# Fitting an antibody to an RNase III domain

The target is the RNase III domain of Ribonuclease 3 from Zunongwangia profunda, a member of an enzyme family that cuts double-stranded RNA. The site combines helices and loops near the domain's N-terminus with residues from later in the chain.

Target sequence: FNTLHKLLGFRPKDLSVYERAFTHRSLNVKDPSGNPINYERLEFLGDAMLGSVIASHLYQEVPEGDEGYLTKMRSKIVSRKHLNELGKDLNLIRFVKSNIPNDQFGVNIHGNIFEALVGAIYLDRG

Starting antibody Fv: VH: QVQLVQSGAEVKKPGASVKVSCKASGYTFTDYYMHWVRQAPGQGLEWMGYIQPEEGVTKYNEKFKGKATMTSDTSASTAYMELSSLRSDDTAVYYCARLEDDFKYGFEYWGQGTTVTVSS VL: DIVMTQSPSTLSASVGDRVTITCKASQSYPISVAWYQQKPGKAPKLLISDTTNLQSGVPSRFSGSGSGTEFTLTISSLQPDDFATYFCQQEFLSIWTFGQGTKLEIK

Computed backbone of the complex, before any changes:
């Protein structure tokens, strides 16, 4: 995907994980086993991966910070507001497929999709 | 002026293999996946799979796993598809095709097709 | 996998007619439906992508519409060059599937 390549800075190995990351639950899509297909499981994964990556970075770059300080910094970096700003700045909503008009999404869609994208990148690249 | 030019028609016997080539021009070969689509005589179109040329990553339609092997030569801007253990029901026209954008929607560019005929 | 079922399988029509070809998806998906025209001995030609986007060089008499599970290709005033076989196609999760085709014949 040339557009996706531009967003990511690398070419995907498995395009399907990114399509899943941009699939809203309103489409009610299910796999052959009846399991929902949408971004929510990737959001769950991406939330954990993002927290882990940020914590590792803070541990290495802020050696003088105690656990409480690092925890507060991480909370600011991965705050709902900041993630929504990141998702919005990347214009991720343009990739989202849904049965809901774009103007009916709450502001958190941007951060949710950002986390789902992080989850997809992890599955695609490790 | 994107062009996909395929190798010529092939006649093979059952059990043989065939390798079809697809030479791309008019765009950066590694920027797009190359897809393969087959059309048996009098039948519709079937997507067979793709190759991501930069890293050689492939995805196959399950129907064609073990039958088709897709490769590419980035220095020659050429994709290849090899069909093994040919049977008469592998007789078809085989197309290479490229999407408008890999995240978008239709096959905008097609090779002219390569007819593979498998007969004894 | 999504099955795309076209109707009708064969359509007889006259020059000037308005014709509609329907493609039904087996599931309601966030799909992008493409439509192709194919003439004998030729590769398919992309007419419409993303359900409604007319491709460059395709006459404006062609249009696409649809959502959910039903998608249509409409030719508003049939021309002699339009007698061909038409295919719909969808993609989801990196699986591409085509409808079985509709042959549009002169009446």
């Amino acid at each position: 995907f040339n557009t996706l390549h531009k967003l990511l800075g690398f070419r995907p190995k498995d395009l399907s994980v990114y399509e899943r990351a941009f699939t809203h639950r309103s489409l009610n899509v299910k796999d052959p086993s009846g399991n929902p297909i949408n971004y929510e499981r990737l959001e769950f994964l991406g939330d954990a991966m993002l927290g882990s990556v940020i914590a590792s970075h803070l541990y290495q770059e802020v050696p003088e910070g105690d656990e409480g300080y690092l925890t507060k910094m991480r909370s600011k970096i991965v705050s709902r507001k900041h993630l929504n700003e990141l998702g919005k700045d990347l214009n991720l909503i343009r990739f989202v497929k849904s049965n809901i008009p774009n103007d009916q999404f709450g502001v958190n869609i941007h951060g949710n999709i950002f986390e789902a994208l992080v989850g997809a990148i992890y599955l695609d690249r490790g | 002026q994107v062009q996909l030019v395929q190798s010529g028609a092939e006649v093979k016997k059952p059990g043989a293999s065939v390798k079809v080539s697809c030479k791309a021009s008019g765009y950066t070969f590694t920027d797009y996946y190359m897809h393969w689509v087959r059309q048996a005589p009098g039948q519709g179109l079937e997507w067979m799979g793709y190759i991501q040329p930069e890293e050689g990553v492939t995805k196959y339609n399950e129907k064609f796993k073990g039958k088709a092997t897709m490769t590419s030569d980035t220095s020659a801007s050429t994709a290849y598809m090899e069909l093994s253990s040919l049977r008469s029901d592998d007789t078809a026209v085989y197309y290479c095709a490229r999407l408008e954008d890999d995240f978008k929607y239709g096959f905008e560019y097609w090779g002219q097709g390569t007819t593979v005929t498998v007969s004894s | 996998d999504i099955v795309m079922t076209q109707s009708p399988s064969t359509l007889s029509a006259s020059v000037g007619d308005r014709v509609t070809i329907t493609c039904k998806a087996s599931q309601s998906y966030p799909i992008s439906v493409a439509w192709y025209q194919q003439k004998p001995g030729k590769a398919p030609k992309l007419l419409i992508s993303d359900t409604t986007n007319l491709q460059s060089g395709v006459p404006s008499r062609f249009s696409g519409s649809g959502s959910g599970t039903e998608f249509t290709l409409t030719i508003s005033s049939l021309q002699p060059d339009d007698f061909a076989t038409y295919f719909c196609q969808q993609e989801f999760l990196s699986i591409w599937t085509f409808g079985q085709g509709t042959k549009l014949e002169i009446k």

Every structure and binding verdict here comes from computation, and none from experiment. Binder residues carry HC (heavy chain) or LC (light chain), and all others belong to the target. Numbering runs sequentially along each chain. Each mutant is built on and compared with the baseline, the best design so far.

## The light-chain loops and CDR-H2

Would LC p.Pro30Glu + LC p.Glu91Asn hurt how this binder sticks to the target? Yes, it is predicted to hurt badly. LC Pro30 rests against Leu27 and Lys97, while LC Glu91 sits near the similarly charged Glu19. Asparagine should ease that repulsion, but the mutant has no reliable placement on the target, so the cause stays unclear.

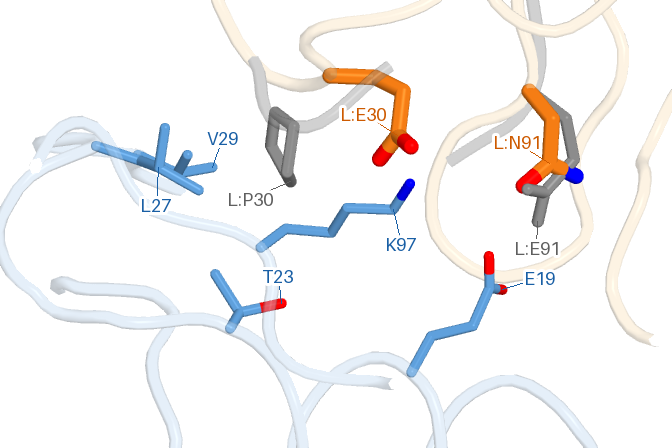
LC p.Pro30Glu + LC p.Glu91Asn is overlaid on the baseline pose near Glu19, Leu27 and Lys97, with old side chains gray, new ones orange and target residues blue. Only one of the repeated predictions is pictured each time, with dashes for its possible hydrogen bonds; the text follows the consensus of the predictions, so the two can differ.

Is binding tighter or looser after HC p.Val57Arg + HC p.Tyr105Glu + LC p.Ser94Tyr? Much looser, by prediction, with no dependable complex. Arginine may repel Lys13, which HC Val57 touches, and tyrosine may crowd the spot where LC Ser94 hydrogen-bonds to Ser16 and Glu19. HC Tyr105 has no consistent contact to lose.

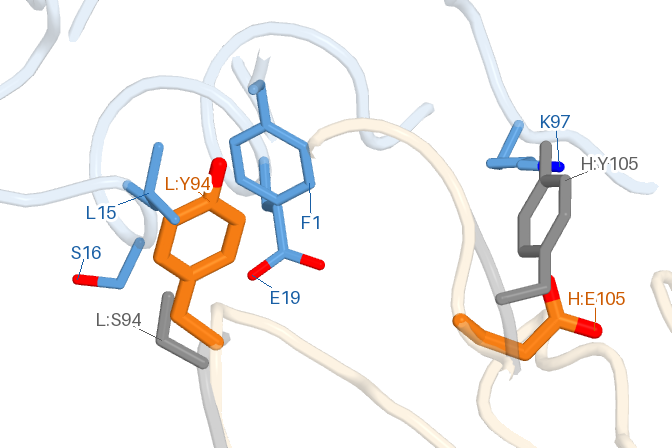
LC p.Ser94Tyr + HC p.Tyr105Glu is overlaid on the baseline pose near Phe1, Ser16 and Glu19.

Does HC p.Glu54Arg + HC p.Glu55Asp + LC p.Phe92Tyr help, hurt or do nothing? It hurts predicted binding greatly and leaves the docking uncertain. HC Glu54 and HC Glu55 form salt bridges with Arg11 and Arg125 respectively, so reversing one charge and shortening the other side chain may break both. LC Phe92 also gains a hydroxyl beside the nonpolar Val29 and Ile37.

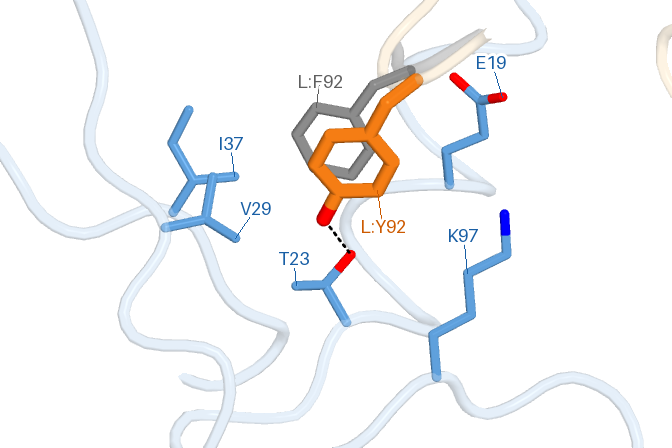
LC p.Phe92Tyr appears with Thr23, Val29 and Ile37.

Does LC p.Glu91Ser + LC p.Phe92Leu weaken or strengthen binding? It weakens it sharply in the model, and no clear binding mode emerges. Serine removes the charge near Glu19, but leucine may cover Val29 and Ile37 less well than a broad ring does.

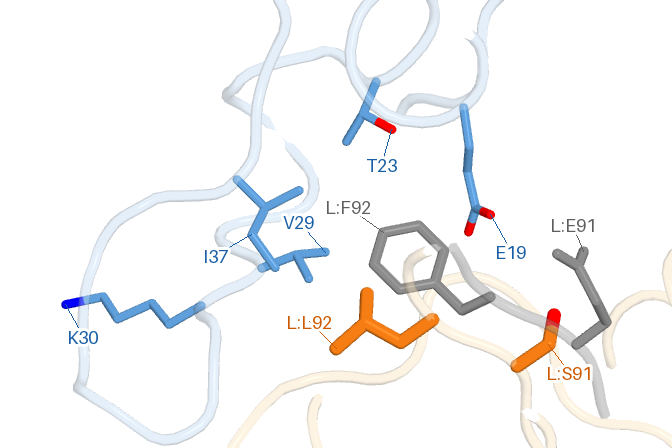
LC p.Glu91Ser + LC p.Phe92Leu appears with Glu19, Val29 and Ile37.

## CDR-H3 and its neighbours

Does HC p.Lys104Arg + LC p.Tyr29Phe reduce affinity? No, predicted affinity increases, and both replacements enter the baseline. HC Lys104 only grazes Phe1, whereas arginine lies against Phe95 and Lys97 and hydrogen-bonds to the Phe95 backbone. Its flat, donor-rich tip plausibly offsets the like charge of Lys97. LC Phe29 keeps the Val29 contact, and neither replacement can be credited alone. Elsewhere, HC Tyr50 reaches Leu15 and LC Pro30 leaves Lys97.

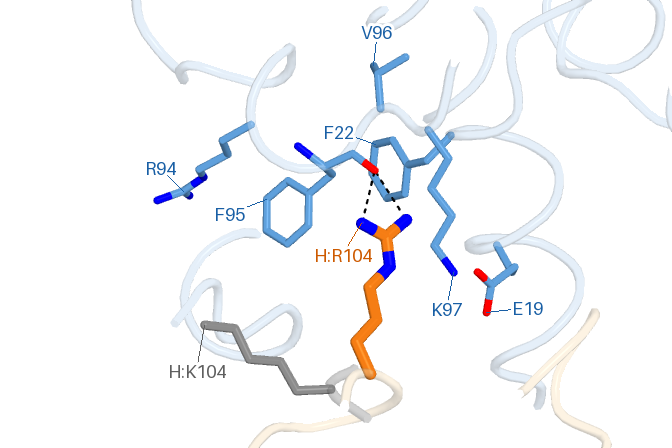
HC p.Lys104Arg is shown among Glu19, Phe95 and Lys97.

What verdict would you give HC p.Tyr50Ile + HC p.Arg104Leu? Very unfavourable: computed binding falls steeply, with no trustworthy pose. Leucine's side chain cannot donate arginine's hydrogen bond to Phe95, and isoleucine may fall short of Leu15, which HC Tyr50 touches.

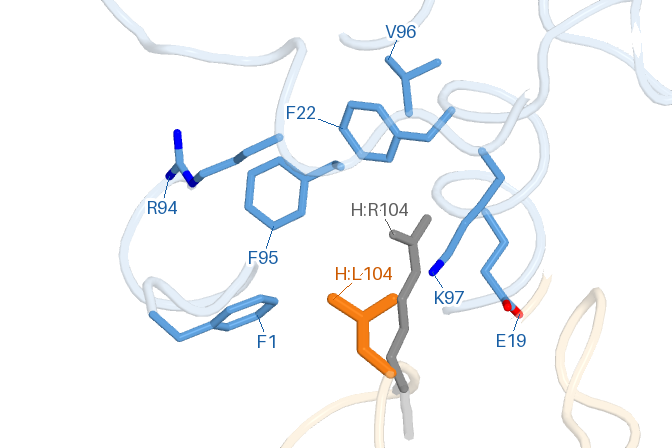
HC p.Arg104Leu is shown among Phe22, Phe95 and Lys97.

Would HC p.Asp101Ser + HC p.Tyr105Gln + LC p.Glu91Val hurt the binder's grip? Yes, the predicted loss is large and the complex unresolved. In this baseline, HC Asp101 hydrogen-bonds to Asn2 and Thr3, HC Tyr105 touches Phe1, and LC Glu91 pairs with Lys97 despite its nearness to Glu19. Disturbing any of these could matter.

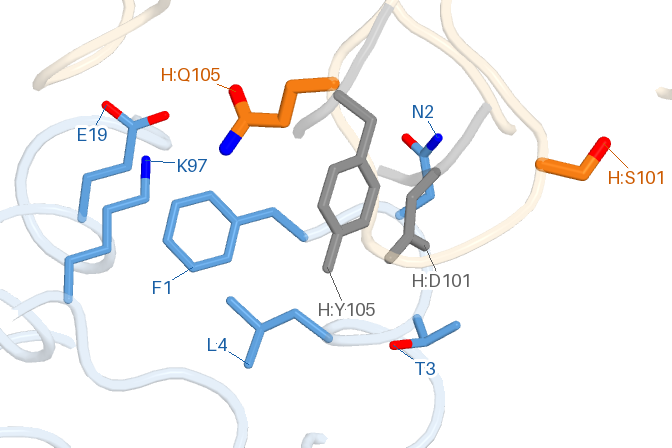
HC p.Asp101Ser + HC p.Tyr105Gln is drawn with Phe1, Asn2 and Thr3.

Is binding tighter or looser after HC p.Glu54Lys + HC p.Phe103Trp + LC p.Glu91His? Looser, the model says. Tryptophan keeps the contacts of HC Phe103 with Leu4, Leu15 and Glu19, and adds Tyr18, Phe22 and Phe95. However, HC Lys54 touches Arg11 without a salt bridge, and LC His91 gives up the bridge to Lys97. The lost charge pairs may outweigh the extra packing.

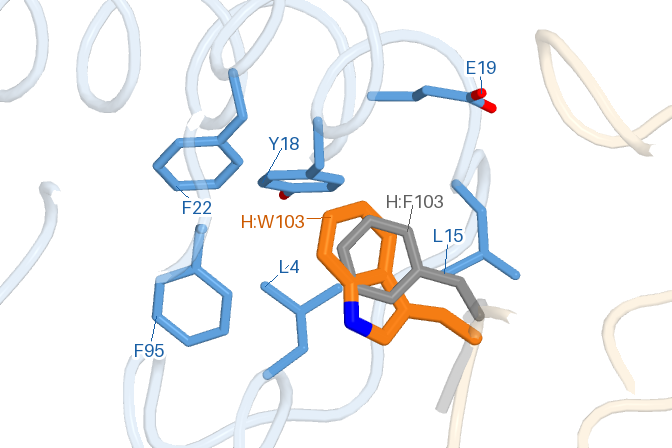
HC p.Phe103Trp is drawn with Leu4, Leu15, Tyr18, Phe22 and Phe95.

## The target's N-terminal stretch

How would you rate HC p.Asp31Tyr + HC p.Gln52Asp: helpful, harmful or neutral? It is predicted to be very harmful, with no settled placement. Both original residues hold Arg11, HC Asp31 by a salt bridge and HC Gln52 by packing and a hydrogen bond to its backbone. Tyrosine lacks the charge and aspartate lacks the amide donor, which may explain the loss.

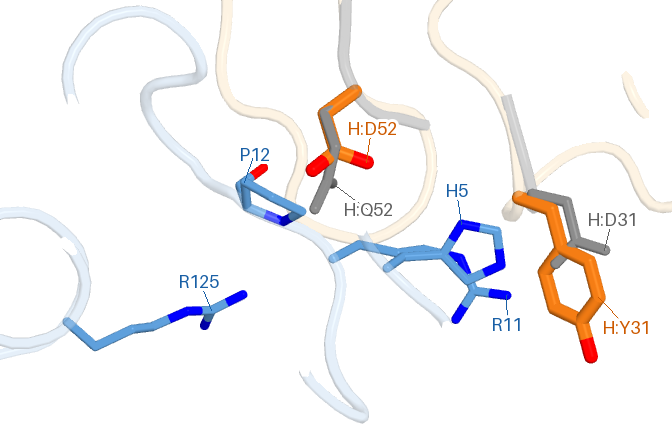
HC p.Asp31Tyr + HC p.Gln52Asp is overlaid on the baseline pose near Arg11 and Pro12.

Does HC p.Tyr50Met + HC p.Asp102Leu weaken or strengthen binding? It greatly weakens modelled binding and leaves the pose in doubt. HC Asp102 hydrogen-bonds to His5 and to the backbone of Leu4 and His5. Aspartate suits the exposed amides at the start of a helix, which leucine's side chain cannot satisfy. Methionine also removes the ring lying against Leu15.

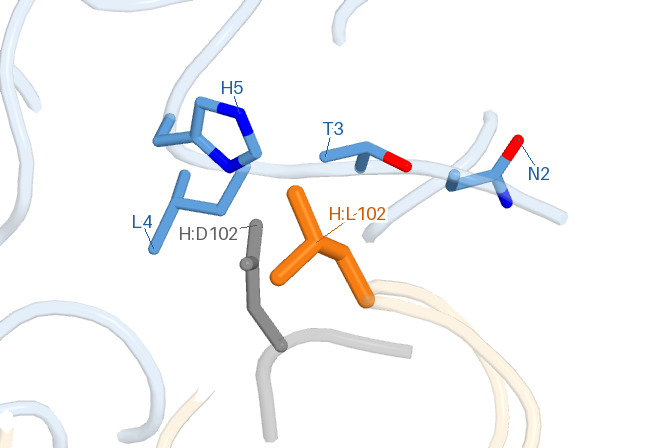
HC p.Asp102Leu is overlaid on the baseline pose near Leu4 and His5.

Does HC p.Glu54Tyr + HC p.Asp102Ile + HC p.Arg104Trp reduce affinity? Yes, predicted affinity drops steeply, without a credible complex. Each replacement removes a charged side chain, probably sacrificing polar bonds at Arg11, at Leu4 and His5, and at Phe95.

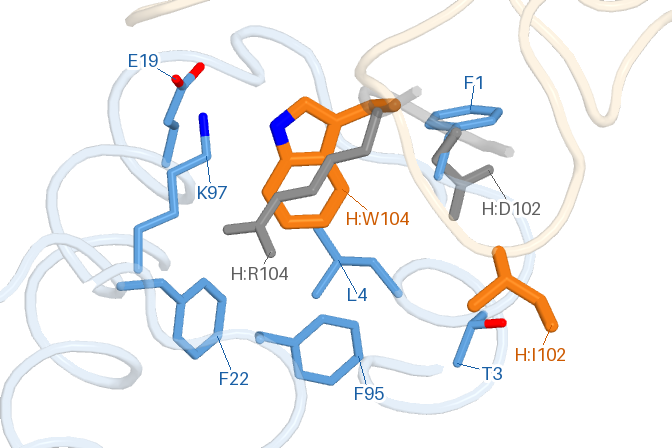
HC p.Asp102Ile + HC p.Arg104Trp appears with Leu4, Phe95 and Lys97.

What is your verdict on HC p.Asp102Leu + LC p.Ile31Leu? Strongly unfavourable for computed binding, with uncertain docking. Losing the aspartate's bonds to Leu4 and His5 is again a plausible cause, though LC Ile31 leans on Leu27 and Lys97, and its altered branching could contribute.

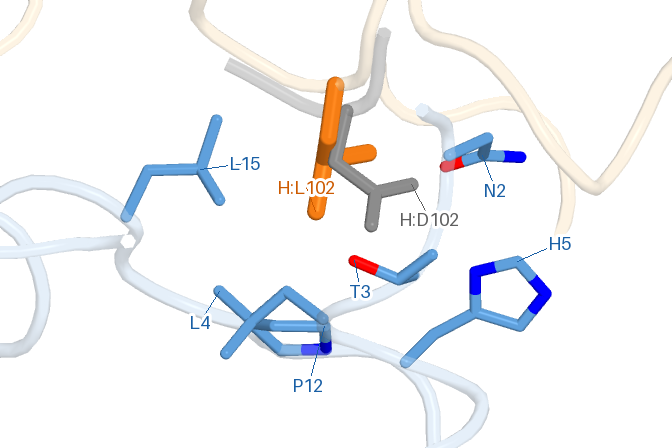
HC p.Asp102Leu appears with Thr3, Leu4 and His5.

## Around Lys13, Glu19 and Lys97

Would HC p.Val57Ala + LC p.Ser32Asp + LC p.Trp96Tyr hurt binding? No, it is expected to help, and all three join the baseline. LC Ser32 only brushes Lys97, whereas aspartate forms a salt bridge with it. That is the likeliest contributor, since HC Ala57 still touches Lys13 and neither ring at LC position 96 consistently meets the target.

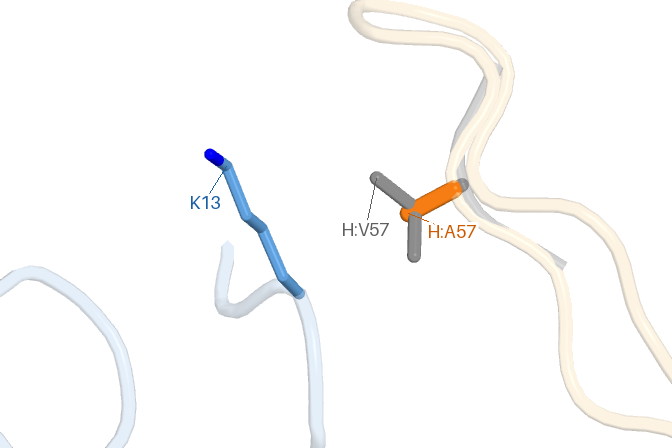
HC p.Val57Ala is shown beside Lys13.

Is binding tighter or looser after HC p.Glu100Lys + LC p.Phe92Tyr + LC p.Ser94Leu? The prediction is looser. HC Lys100 makes fuller contact with Phe1, and LC Tyr92 leaves Ile37 but reaches Leu27 and Lys97 and hydrogen-bonds to Thr23. LC Leu94 meets Leu15 and Ser16 but loses the bond from its own backbone to Glu19, while LC Leu93 parts from Arg20. These mixed changes do not clearly explain the decline.

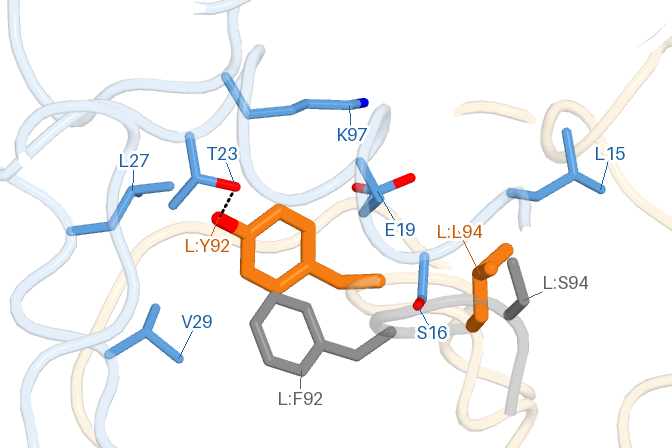
LC p.Phe92Tyr + LC p.Ser94Leu is shown with Leu15, Ser16, Thr23 and Leu27.

Does LC p.Pro30Ser + LC p.Glu91Tyr help, hurt or do nothing? It helps predicted binding, and the baseline takes both. LC Ser30 keeps the contact with Leu27 but drops Val29. LC Tyr91 has no lasting contact, yet removes the negative charge beside Glu19. Elsewhere, HC Lys59 bonds to Ser16, HC Phe103 reaches Phe95 and HC Arg104 settles against Glu19, while some contacts with Arg11, Leu4 and Val29 lapse. Charge relief may contribute, but cannot guarantee a gain, since the earlier mutants lacking this glutamate all fare worse.

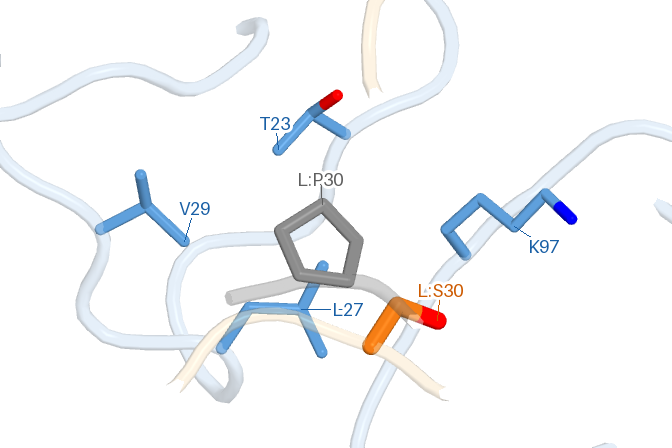
LC p.Pro30Ser is drawn with Leu27, Val29 and Lys97.

Does HC p.Arg104Leu + LC p.Phe29Tyr weaken or strengthen binding? It weakens it severely in the model, leaving no reliable pose. LC Phe29 merely skims Leu27 and Val29, so suspicion falls on losing HC Arg104, which now bridges to Glu19 as well as bonding to Phe95.

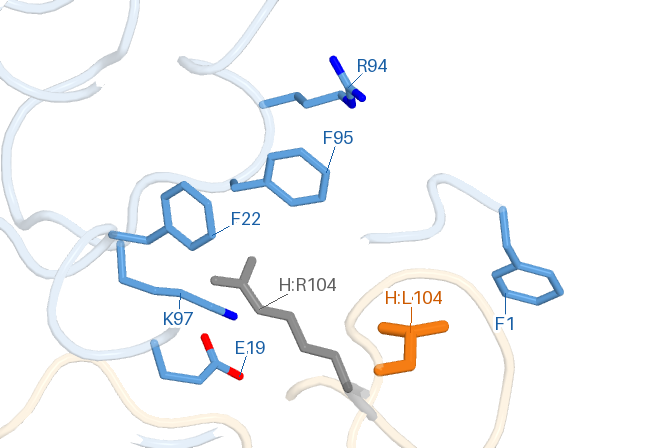
HC p.Arg104Leu is overlaid on the baseline pose near Glu19, Phe95 and Lys97.

Does LC p.Asp32Lys + LC p.Ser94Leu reduce affinity? Yes, computed affinity falls a long way. The charge reversal removes the salt bridge to Lys97, and LC Leu94 touches Leu15 and Ser16 without serine's hydrogen bond to Glu19. HC Lys59 also loses its bond to Ser16. The added packing apparently cannot repay these polar losses.

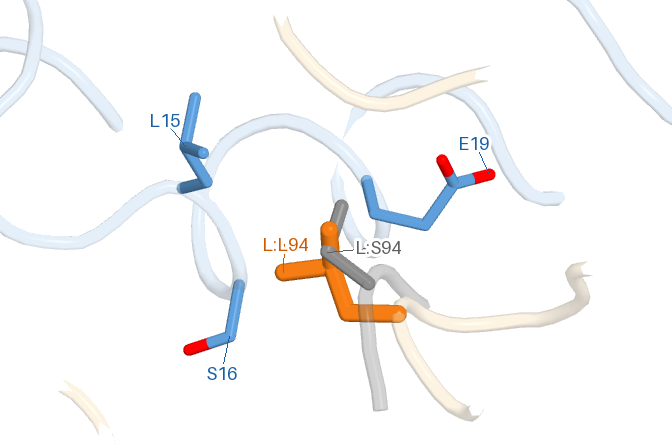
LC p.Ser94Leu is drawn with Leu15, Ser16 and Glu19.

## The whole interface

The best design carries HC p.Val57Ala + HC p.Lys104Arg + LC p.Tyr29Phe + LC p.Pro30Ser + LC p.Ser32Asp + LC p.Glu91Tyr + LC p.Trp96Tyr, and is predicted to bind far better than the start.

Final sequence: VH: QVQLVQSGAEVKKPGASVKVSCKASGYTFTDYYMHWVRQAPGQGLEWMGYIQPEEGATKYNEKFKGKATMTSDTSASTAYMELSSLRSDDTAVYYCARLEDDFRYGFEYWGQGTTVTVSS VL: DIVMTQSPSTLSASVGDRVTITCKASQSFSIDVAWYQQKPGKAPKLLISDTTNLQSGVPSRFSGSGSGTEFTLTISSLQPDDFATYFCQQYFLSIYTFGQGTKLEIK

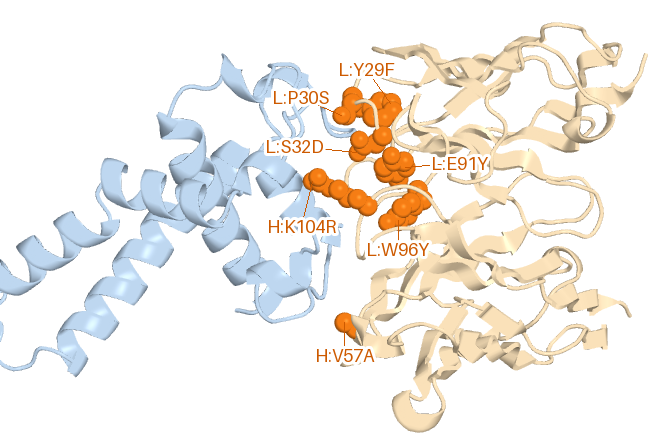
The final complex shows the target in pale blue and the binder in pale orange, with side chains that differ from the start as orange spheres.

Because every mutant combines replacements, single-position preferences remain inferences. The predictions favour acids facing the target's basic residues: HC Asp31 and HC Glu54 at Arg11, HC Glu55 at Arg125, and LC Asp32 at Lys97. They also favour HC Asp102 at the backbone of Leu4 and His5, HC Arg104 spanning Glu19 and Phe95, and a small polar LC Ser94 beside Glu19. Aromatic packing comes from HC Tyr33 and HC Tyr50 at Leu15, HC Phe103 among Leu4, Leu15 and Phe95, and LC Phe92 at Leu27 and Val29. Uncharged LC Tyr91 does well when paired with LC Ser30.

The predictions argue against reversing paired charges and against trading hydrogen-bonding side chains for hydrophobic bulk, even when the larger residue touches more of the target.